Engineer: The target is the DNA-binding NarL/FixJ family response regulator from *Granulicella aggregans*.
Target sequence: MAKQILIHGADPVLLETRRQILSLNGFVVETVLDGSIPADLMQTKRPDLLVVCSSLPPDSQQRDIRASNALHPKIKCLVVAPRLDTSSEMLDADAVFHAFDGPERFVIQVRHWSTREMISPKLGAVRSLVLVAYPKG
Starting binder, the first template: SREEAREIAFKLFLEILKKTLSGKATKKEILKLIREFERIAKKAKLPVHYIKVKDKDGEIYKVPPLFIPPNQ

The predicted pose of the binder on its target:
């Protein structure tokens, strides 16, 4: 089933470019240009990953990160940062991707974070209950 | 200007992608557009990365998007 990605950014060239790259790689992508993500969009659409672009003002980036974390269940959040570093200030995000690492690494990171559950002590215990049964010859 | 070059390169990226995926353009036509993108990006000092795009015949092209934010 195709993973759904929501991308929020303020640079229309980068936003459309990233949409095209992800679409080529099998993702279903929606974009928000500028402003704010509509208040109920993440709750109703439940994207597998929110991608927050560094073209947004810092306040807008933080607003997106807080909104994704406040949902139940939360929506994972990947921040795309420039090589110069605001990434330490985004530690509440699930991941930071540095744009200078390139589009192929971007696809890898988006697939990773859109397809994996967050591991926590309680979630880890649930995963350990999934036993692999070997057929008997 | 650099912003104008960025817009031209972006439109070239979209055209290259369209022609590659459509399968109606020749390899020579696609490569010519890629070289034009590269020339414009080099002159304007726009950072270039590549993605691999496969056409309907399985031919793989290294297509250059504008993936890096402008002006640091």
């Amino acid at each position: 089933m195709a993973k759904q990605i929501l991308i929020h950014g303020a640079d229309p060239v980068l936003l459309e470019t990233r949409r095209q790259i992800l679409s080529l790689n099998g993702f279903v992508v929606e974009t928000v240009l500028d402003g704010s993500i509509p208040a109920d969009l993440m709750q109703t659409k439940r994207p597998d990953l929110l991608v927050v672009c560094s073209s947004l003002p810092p306040d807008s980036q933080q607003r997106d990160i807080r909104a994704s974390n406040a949902l139940h269940p939360k929506i994972k959040c990947l921040v795309v940062a420039p090589r110069l570093d605001t990434s330490s200030e985004m530690l509440d995000a699930d991941a930071v991707f540095h744009a200078f690492d390139g589009p192929e690494r971007f696809v890898i990171q988006v697939r990773h974070w859109s397809t994996r559950e967050m591991i926590s002590p309680k979630l880890g215990a649930v995963r350990s209950l999934v036993l692999v049964a070997y057929p008997k010859g | 200007s650099r912003e104008e070059a960025r817009e031209i390169a972006f439109k070239l990226f979209l055209e290259i992608l369209k022609k590659t995926l459509s399968g109606k353009a020749t390899k020579k036509e696609i490569l010519k557009l890629i070289r034009e993108f590269e020339r414009i990006a080099k002159k304007a000092k726009l950072p270039v990365h590549y993605i691999k795009v496969k056409d309907k015949d399985g031919e793989i092209y290294k297509v250059p998007p504008l993936f890096i934010p402008p002006n640091q």
Analyst: Structures and changes in binding alike are computed here; nobody has measured them.

Engineer: The first candidate carries leucine in place of Phe67, in the binder's loop near its C-terminal end. In the template, that phenylalanine packs against the target's Arg18, Ile21, Phe97, Ala99, Gly102, Pro103 and Phe106, and its backbone hydrogen-bonds to Arg18. How does the mutation alter the interaction?

Analyst: The interaction is predicted to be greatly diminished, so the template stays as it is. The model no longer settles on a binding arrangement, which leaves no new contacts to describe. Leucine is greasy too, but it is smaller and lacks the aromatic ring, so it probably cannot fill a pocket that seven target residues line.

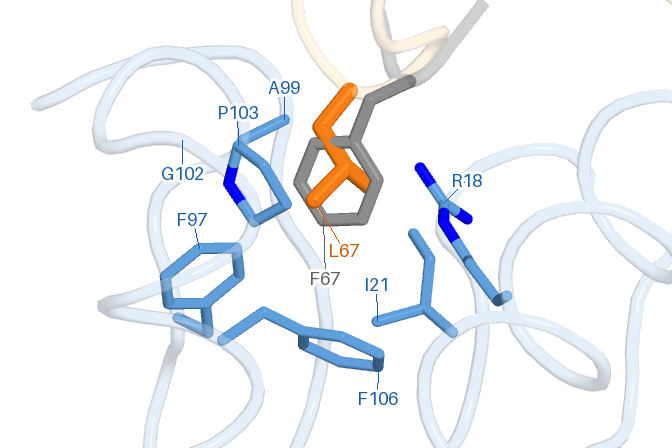
Close-up of leucine in place of Phe67, with the old side chain in gray, the new one in orange and the target's Arg18, Ile21, Phe97, Ala99, Gly102, Pro103 and Phe106 in blue. Each close-up shows one of several predicted models, with close polar atoms joined by dashes; the text follows the consensus of the predictions, so the two can differ.

Engineer: Next is proline in place of Leu17, in the binder's first helix. The leucine lies against the target's Gln20 and Leu24. If the binder carried this mutation, would its binding get stronger?

Analyst: No, it is expected to weaken instead, and by a wide margin. The template is unchanged. Again the prediction gives no trustworthy placement for the candidate. Proline fits poorly in the middle of a helix, so the likely trouble is damage to the helix itself as well as the loss of leucine's greasy surface.

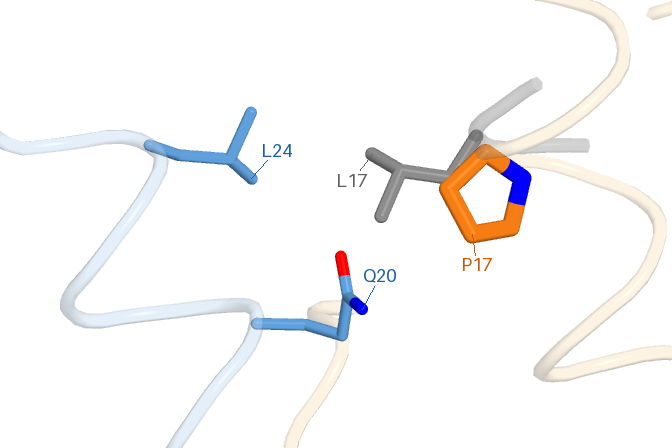
Close-up of proline in place of Leu17, laid onto the earlier design's pose, near the target's Gln20 and Leu24.

Engineer: Tyrosine in place of Phe10, also in the first helix. The phenylalanine packs on the target's Val13 and Glu16. Rate the mutation as positive, negative or null for affinity.

Analyst: Negative, most likely, and strongly so by the prediction; the template does not move. Tyr10 still rests on Val13 but loses Glu16. Elsewhere, the binder's Phe13 lets go of Gln20 and its Leu66 lets go of Val13, while its Pro65 picks up Pro103. Tyrosine is phenylalanine plus a polar hydroxyl, and that extra group may be unwelcome in this packed spot.

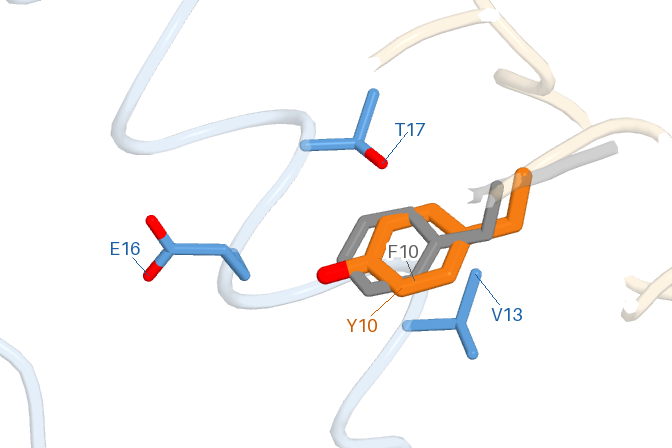
Close-up of tyrosine in place of Phe10, with the target's Val13, Glu16 and Thr17.

Engineer: Glutamine in place of Leu21, further along the same helix, where the leucine touches only the target's Leu24. Does this candidate stick better to the target?

Analyst: Yes, the predictions have it improving binding by a clear step, and it becomes the template. Gln21 keeps the same contact with Leu24, so the contacts don't explain the gain. They do show that a polar side chain of similar length can sit here without losing its neighbor.

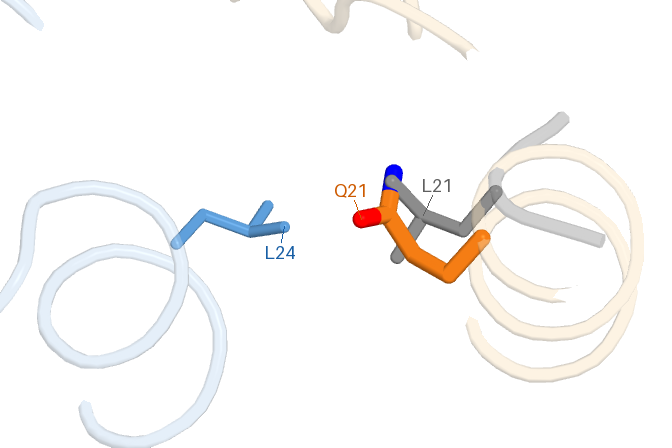
Close-up of glutamine in place of Leu21, with the target's Leu24.

Engineer: Now glutamine in place of Arg6, near the start of the first helix. The arginine forms a salt bridge with the target's Asp11 and packs on Val13. Does the mutation favour or disfavour binding?

Analyst: It disfavours binding, heavily, according to the model, and the template with Gln21 stands. Gln6 makes no lasting contact with the target, and the binder's Leu66 also comes away from Val13. Glutamine is polar but uncharged, so it cannot replace the salt bridge to Asp11; that loss is the probable cause.

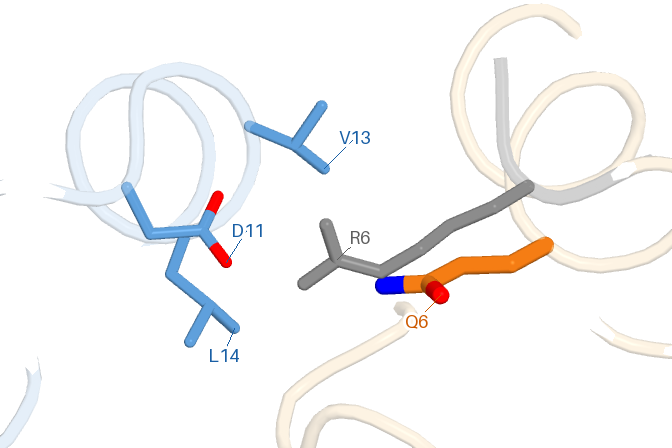
Close-up of glutamine in place of Arg6, with the target's Asp11, Val13 and Leu14.

Engineer: Back to Leu17, which packs on the target's Gln20 and Leu24, this time with glutamate in its place. A colleague thinks this candidate binds more poorly than the template. Is that true?

Analyst: Your colleague is right, as far as the prediction goes, and the drop is large. The template holds. No reliable arrangement emerges for this candidate either. Glutamate puts a negative charge where a greasy side chain had met Leu24, which is a likely reason for the loss. Unlike proline, glutamate is at home in a helix, so the position seems to need more than an intact helix.

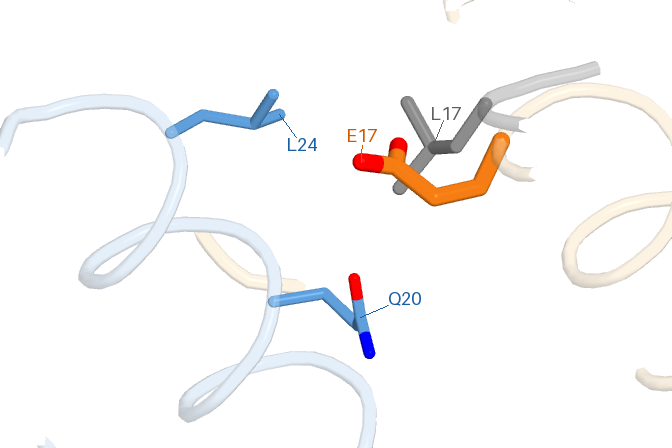
Close-up of glutamate in place of Leu17, laid onto the earlier design's pose, near the target's Gln20 and Leu24.

Engineer: Valine in place of Ile68, in the loop right after Phe67. The isoleucine packs on the target's Ala99 and Phe100. How does the mutation change the interaction?

Analyst: It is predicted to be enhanced, by a clear margin, so Val68 joins Gln21 in the template. Val68 touches the same two residues, Ala99 and Phe100. Valine is slightly smaller and just as greasy, which explains why the contacts survive but not why binding should improve.

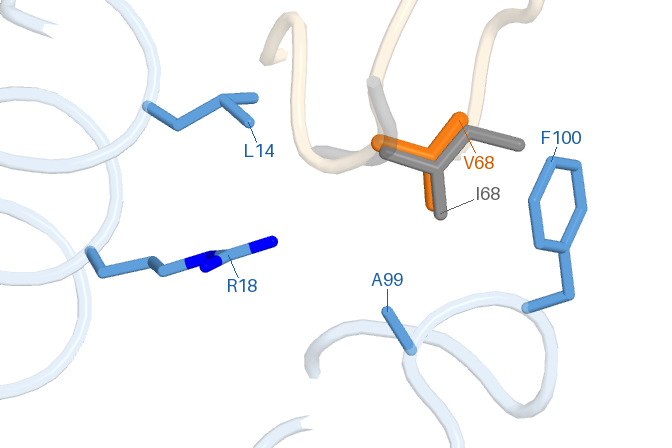
Close-up of valine in place of Ile68, with the target's Leu14, Arg18, Ala99 and Phe100.

Engineer: Leucine in place of Gln21, which restores the starting residue in the new template. Gln21 touches the target's Leu24. Would binding get stronger?

Analyst: No, binding should stay about the same, so the template keeps Gln21. Leu21 meets Leu24 just as glutamine did, though the binder's His49 loses its contact with Gly102. The earlier step from leucine to glutamine looked like a gain, yet undoing it here costs nothing clear. The advantage of glutamine is therefore uncertain, and may depend on the rest of the design.

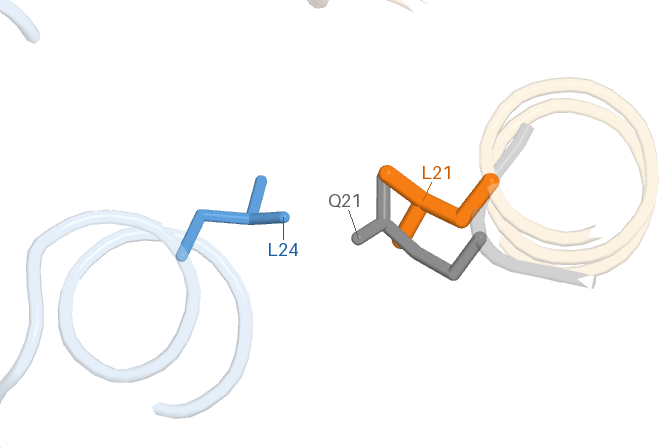
Close-up of leucine in place of Gln21, with the target's Leu24.

Engineer: Histidine in place of Leu66, in the loop just before Phe67. The leucine packs on the target's Val13. Positive, negative or null for affinity?

Analyst: Negative, most likely, with a large predicted loss, and the template is kept. His66 makes only loose contact with Val13, Leu14 and Thr17, while the neighboring Pro65 gains Pro103. Histidine is more polar than leucine, so it is probably a poorer partner for the greasy Val13.

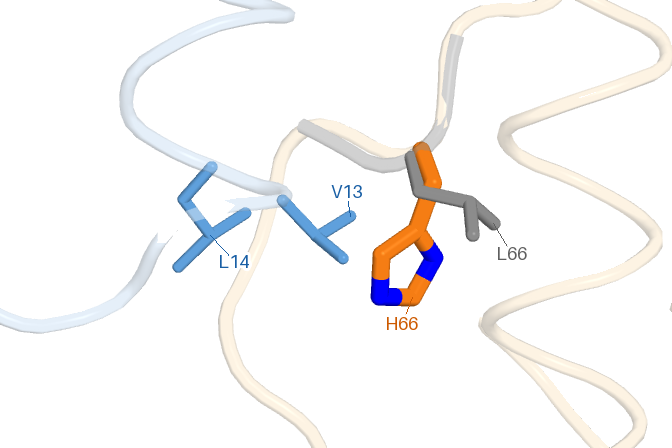
Close-up of histidine in place of Leu66, with the target's Val13 and Leu14.

Engineer: Aspartate in place of Phe13, in the middle of the binder's first helix. The phenylalanine packs on the target's Thr17 and Gln20. Does this one make the binder stick better?

Analyst: No, it makes binding much worse in the prediction, and the template remains. The model finds no dependable pose. Aspartate is small and negatively charged, so it offers none of the broad greasy surface that phenylalanine lays over Thr17 and Gln20. That is the likely reason.

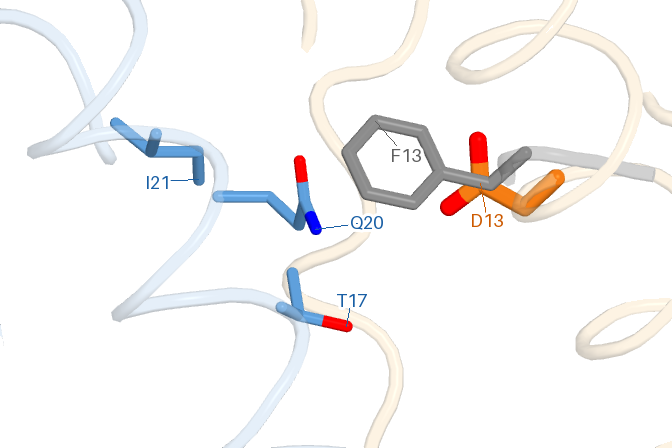
Close-up of aspartate in place of Phe13, laid onto the earlier design's pose, near the target's Thr17, Gln20 and Ile21.

Engineer: The same position, then, with leucine in place of Phe13. The phenylalanine's partners are still Thr17 and Gln20. Is binding favoured or disfavoured?

Analyst: Disfavoured, and by a lot, on the computed ranking; Phe13 stays in the template. Leu13 keeps Thr17 but loses Gln20. There are gains elsewhere: the binder's Val53 packs on Leu24, and the backbone of its Leu66 hydrogen-bonds to Thr17. They evidently don't compensate. Since leucine is greasy, the shortfall may lie in its smaller size or missing ring.

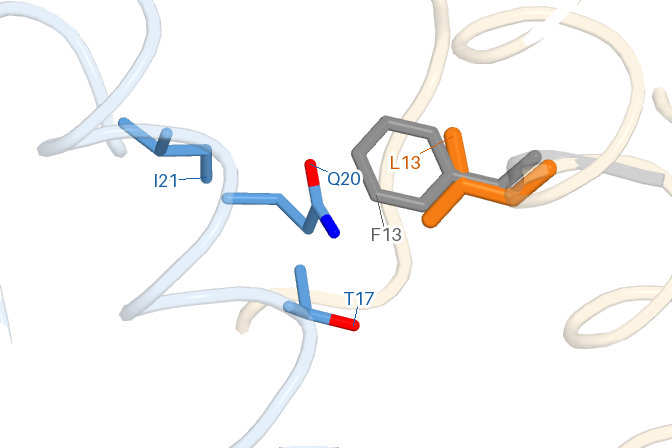
Close-up of leucine in place of Phe13, with the target's Thr17, Gln20 and Ile21.

Engineer: Tryptophan in place of Arg6, the residue that bridges to the target's Asp11 and packs on Val13. My colleague expects this candidate to bind more poorly than the template. Is that so?

Analyst: Yes, the prediction agrees, and the loss is large. Arg6 remains in the template. Trp6 packs on Val13 and Leu14, so it has greasy contact in plenty, but the salt bridge is gone and the binder's Leu66 again leaves Val13. Glutamine and tryptophan fail alike here, and what both lack is arginine's positive charge.

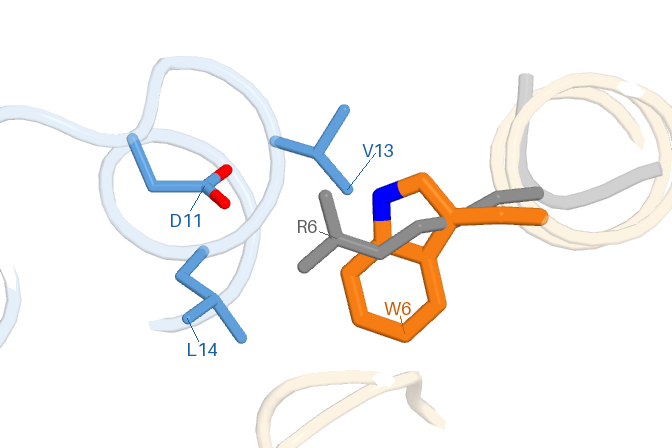
Close-up of tryptophan in place of Arg6, with the target's Asp11, Val13 and Leu14.

Engineer: Valine in place of Pro65, in the binder's second strand. The proline packs on the target's Ile21. What does the mutation do to the interaction?

Analyst: It is enhanced, plainly though not dramatically, in the prediction, and the template now carries Gln21, Val68 and Val65. Val65 sits only loosely near Thr17, Ile21 and Pro103, so the contacts look no firmer than before and don't account for the gain.

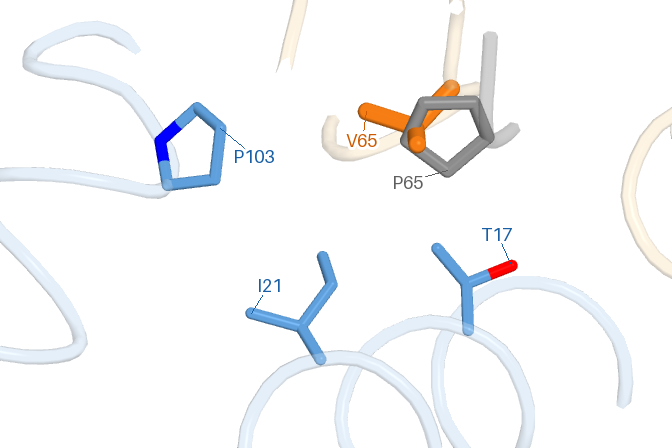
Close-up of valine in place of Pro65, with the target's Thr17, Ile21 and Pro103.

Engineer: Tryptophan in place of His49, in the binder's first strand. The histidine packs on the target's Gly102 and Pro103. Would this mutation strengthen binding?

Analyst: No, binding is expected to stay about where it was, and the template keeps His49. Trp49 holds Gly102 and Pro103 and adds Phe100 and Asp101. A larger aromatic side chain reaches more of the target, yet the extra contact brings no clear predicted benefit.

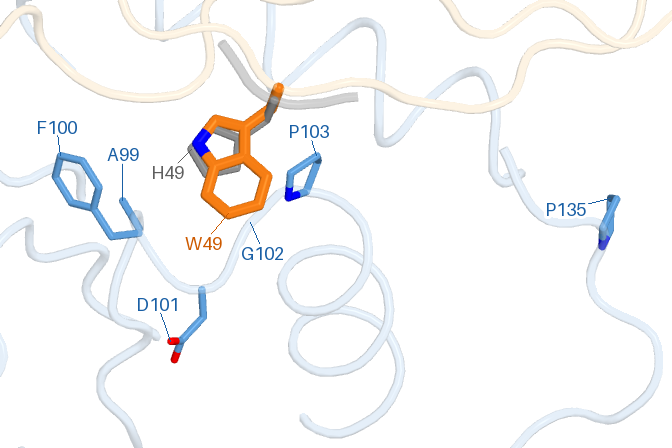
Close-up of tryptophan in place of His49, with the target's Ala99, Phe100, Asp101, Gly102, Pro103 and Pro135.

Engineer: Tryptophan in place of Val48, in the loop beside His49. The valine has no lasting contact with the target. How do you rate it for affinity?

Analyst: Null, most likely, on the prediction, and the template is unchanged. Trp48 doesn't make a steady contact either. Even a side chain this large appears to find nothing to hold from this position, which fits the flat result.

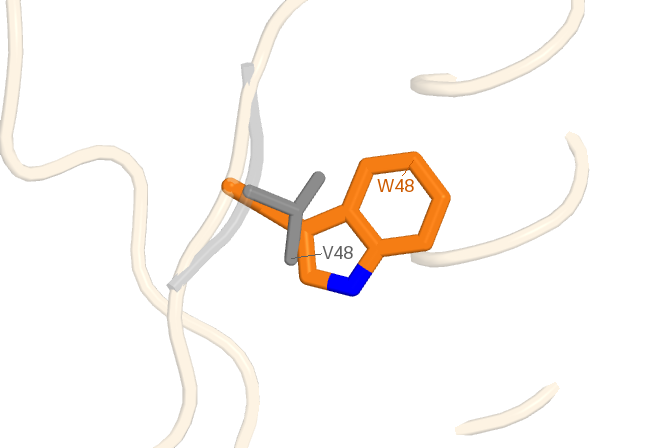
Close-up of tryptophan in place of Val48, where no target residue is close enough to be drawn.

Engineer: Leucine in place of Phe10. The phenylalanine packs on the target's Val13 and Glu16. Does the binder stick better with it?

Analyst: No, binding is predicted to stay roughly level, so the template keeps Phe10. Leu10 packs on both Val13 and Glu16. Leucine has no ring, so an aromatic side chain seems unnecessary here. Tyrosine, which has the ring but adds a hydroxyl, fared far worse, so a purely greasy side chain appears to matter more.

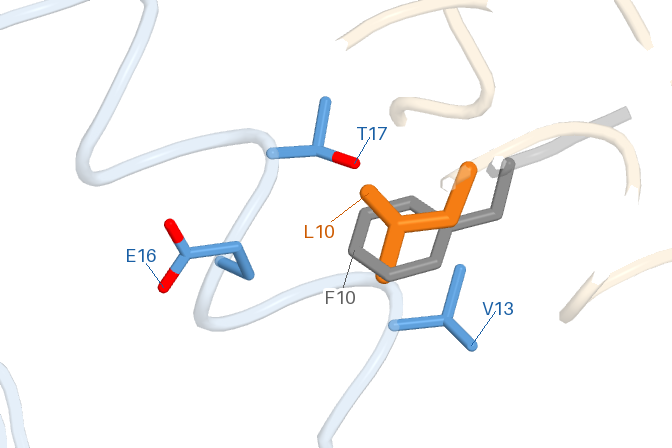
Close-up of leucine in place of Phe10, with the target's Val13, Glu16 and Thr17.

Engineer: Leucine in place of Val68, in the loop after Phe67. The valine packs on the target's Ala99 and Phe100. Does it favour or disfavour binding?

Analyst: It does neither, by the prediction, and Val68 stays. Leu68 keeps Ala99 and Phe100, although the binder's Leu66 loses Val13. Both side chains are greasy and of moderate size, which probably explains why they are so nearly interchangeable.

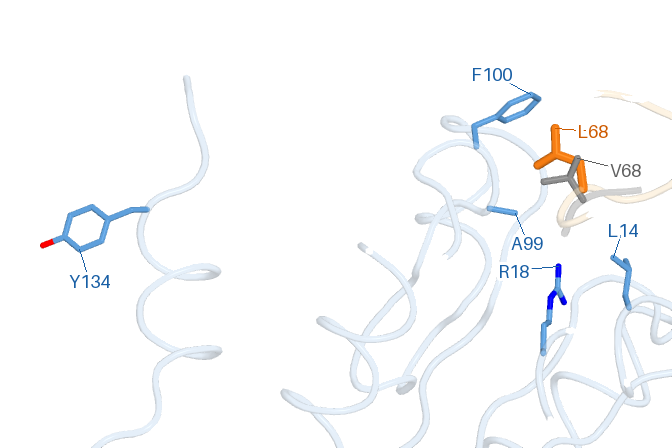
Close-up of leucine in place of Val68, with the target's Leu14, Arg18, Ala99, Phe100 and Tyr134.

Engineer: Which design stands as the best, and how does it compare with the start?

Analyst: It is the template with glutamine in place of Leu21, valine in place of Ile68 and valine in place of Pro65. Together, the three are predicted to bind far better than the starting design, and the model is confident of the interface.
Best design: SREEAREIAFKLFLEILKKTQSGKATKKEILKLIREFERIAKKAKLPVHYIKVKDKDGEIYKVPVLFVPPNQ

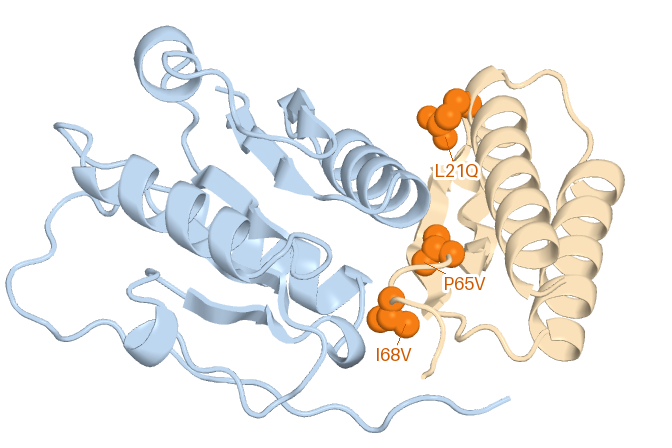
The whole final complex, with the target in pale blue, the binder in pale orange and the side chains that differ from the start as orange spheres.

Engineer: So what does this target want from a binder?

Analyst: The predictions favor a greasy core with one charged anchor. Phe67 is the centerpiece: keep its large aromatic ring in the pocket around Arg18, Ile21, Phe97 and Phe106, because even leucine fails there. Phe13 also looks hard to replace, since neither leucine nor aspartate serves over Thr17 and Gln20. At position 10, phenylalanine and leucine do equally well against Val13 and Glu16, but tyrosine does not.

Arg6 should stay positively charged to pair with Asp11; neither a polar nor a large aromatic replacement makes up for it. Keep leucine at 17, facing Gln20 and Leu24, and at 66, facing Val13. Avoid proline or a negative charge at 17, and histidine at 66.

Other positions are more forgiving. Position 68 suits a mid-sized greasy residue, with valine ahead of isoleucine and level with leucine. Valine is favored over proline at 65, for reasons the contacts don't show. Glutamine at 21 is acceptable, but its edge over leucine is doubtful. Tryptophan gains nothing clear at 48 or 49, so added bulk or extra contact there is no promise of tighter predicted binding.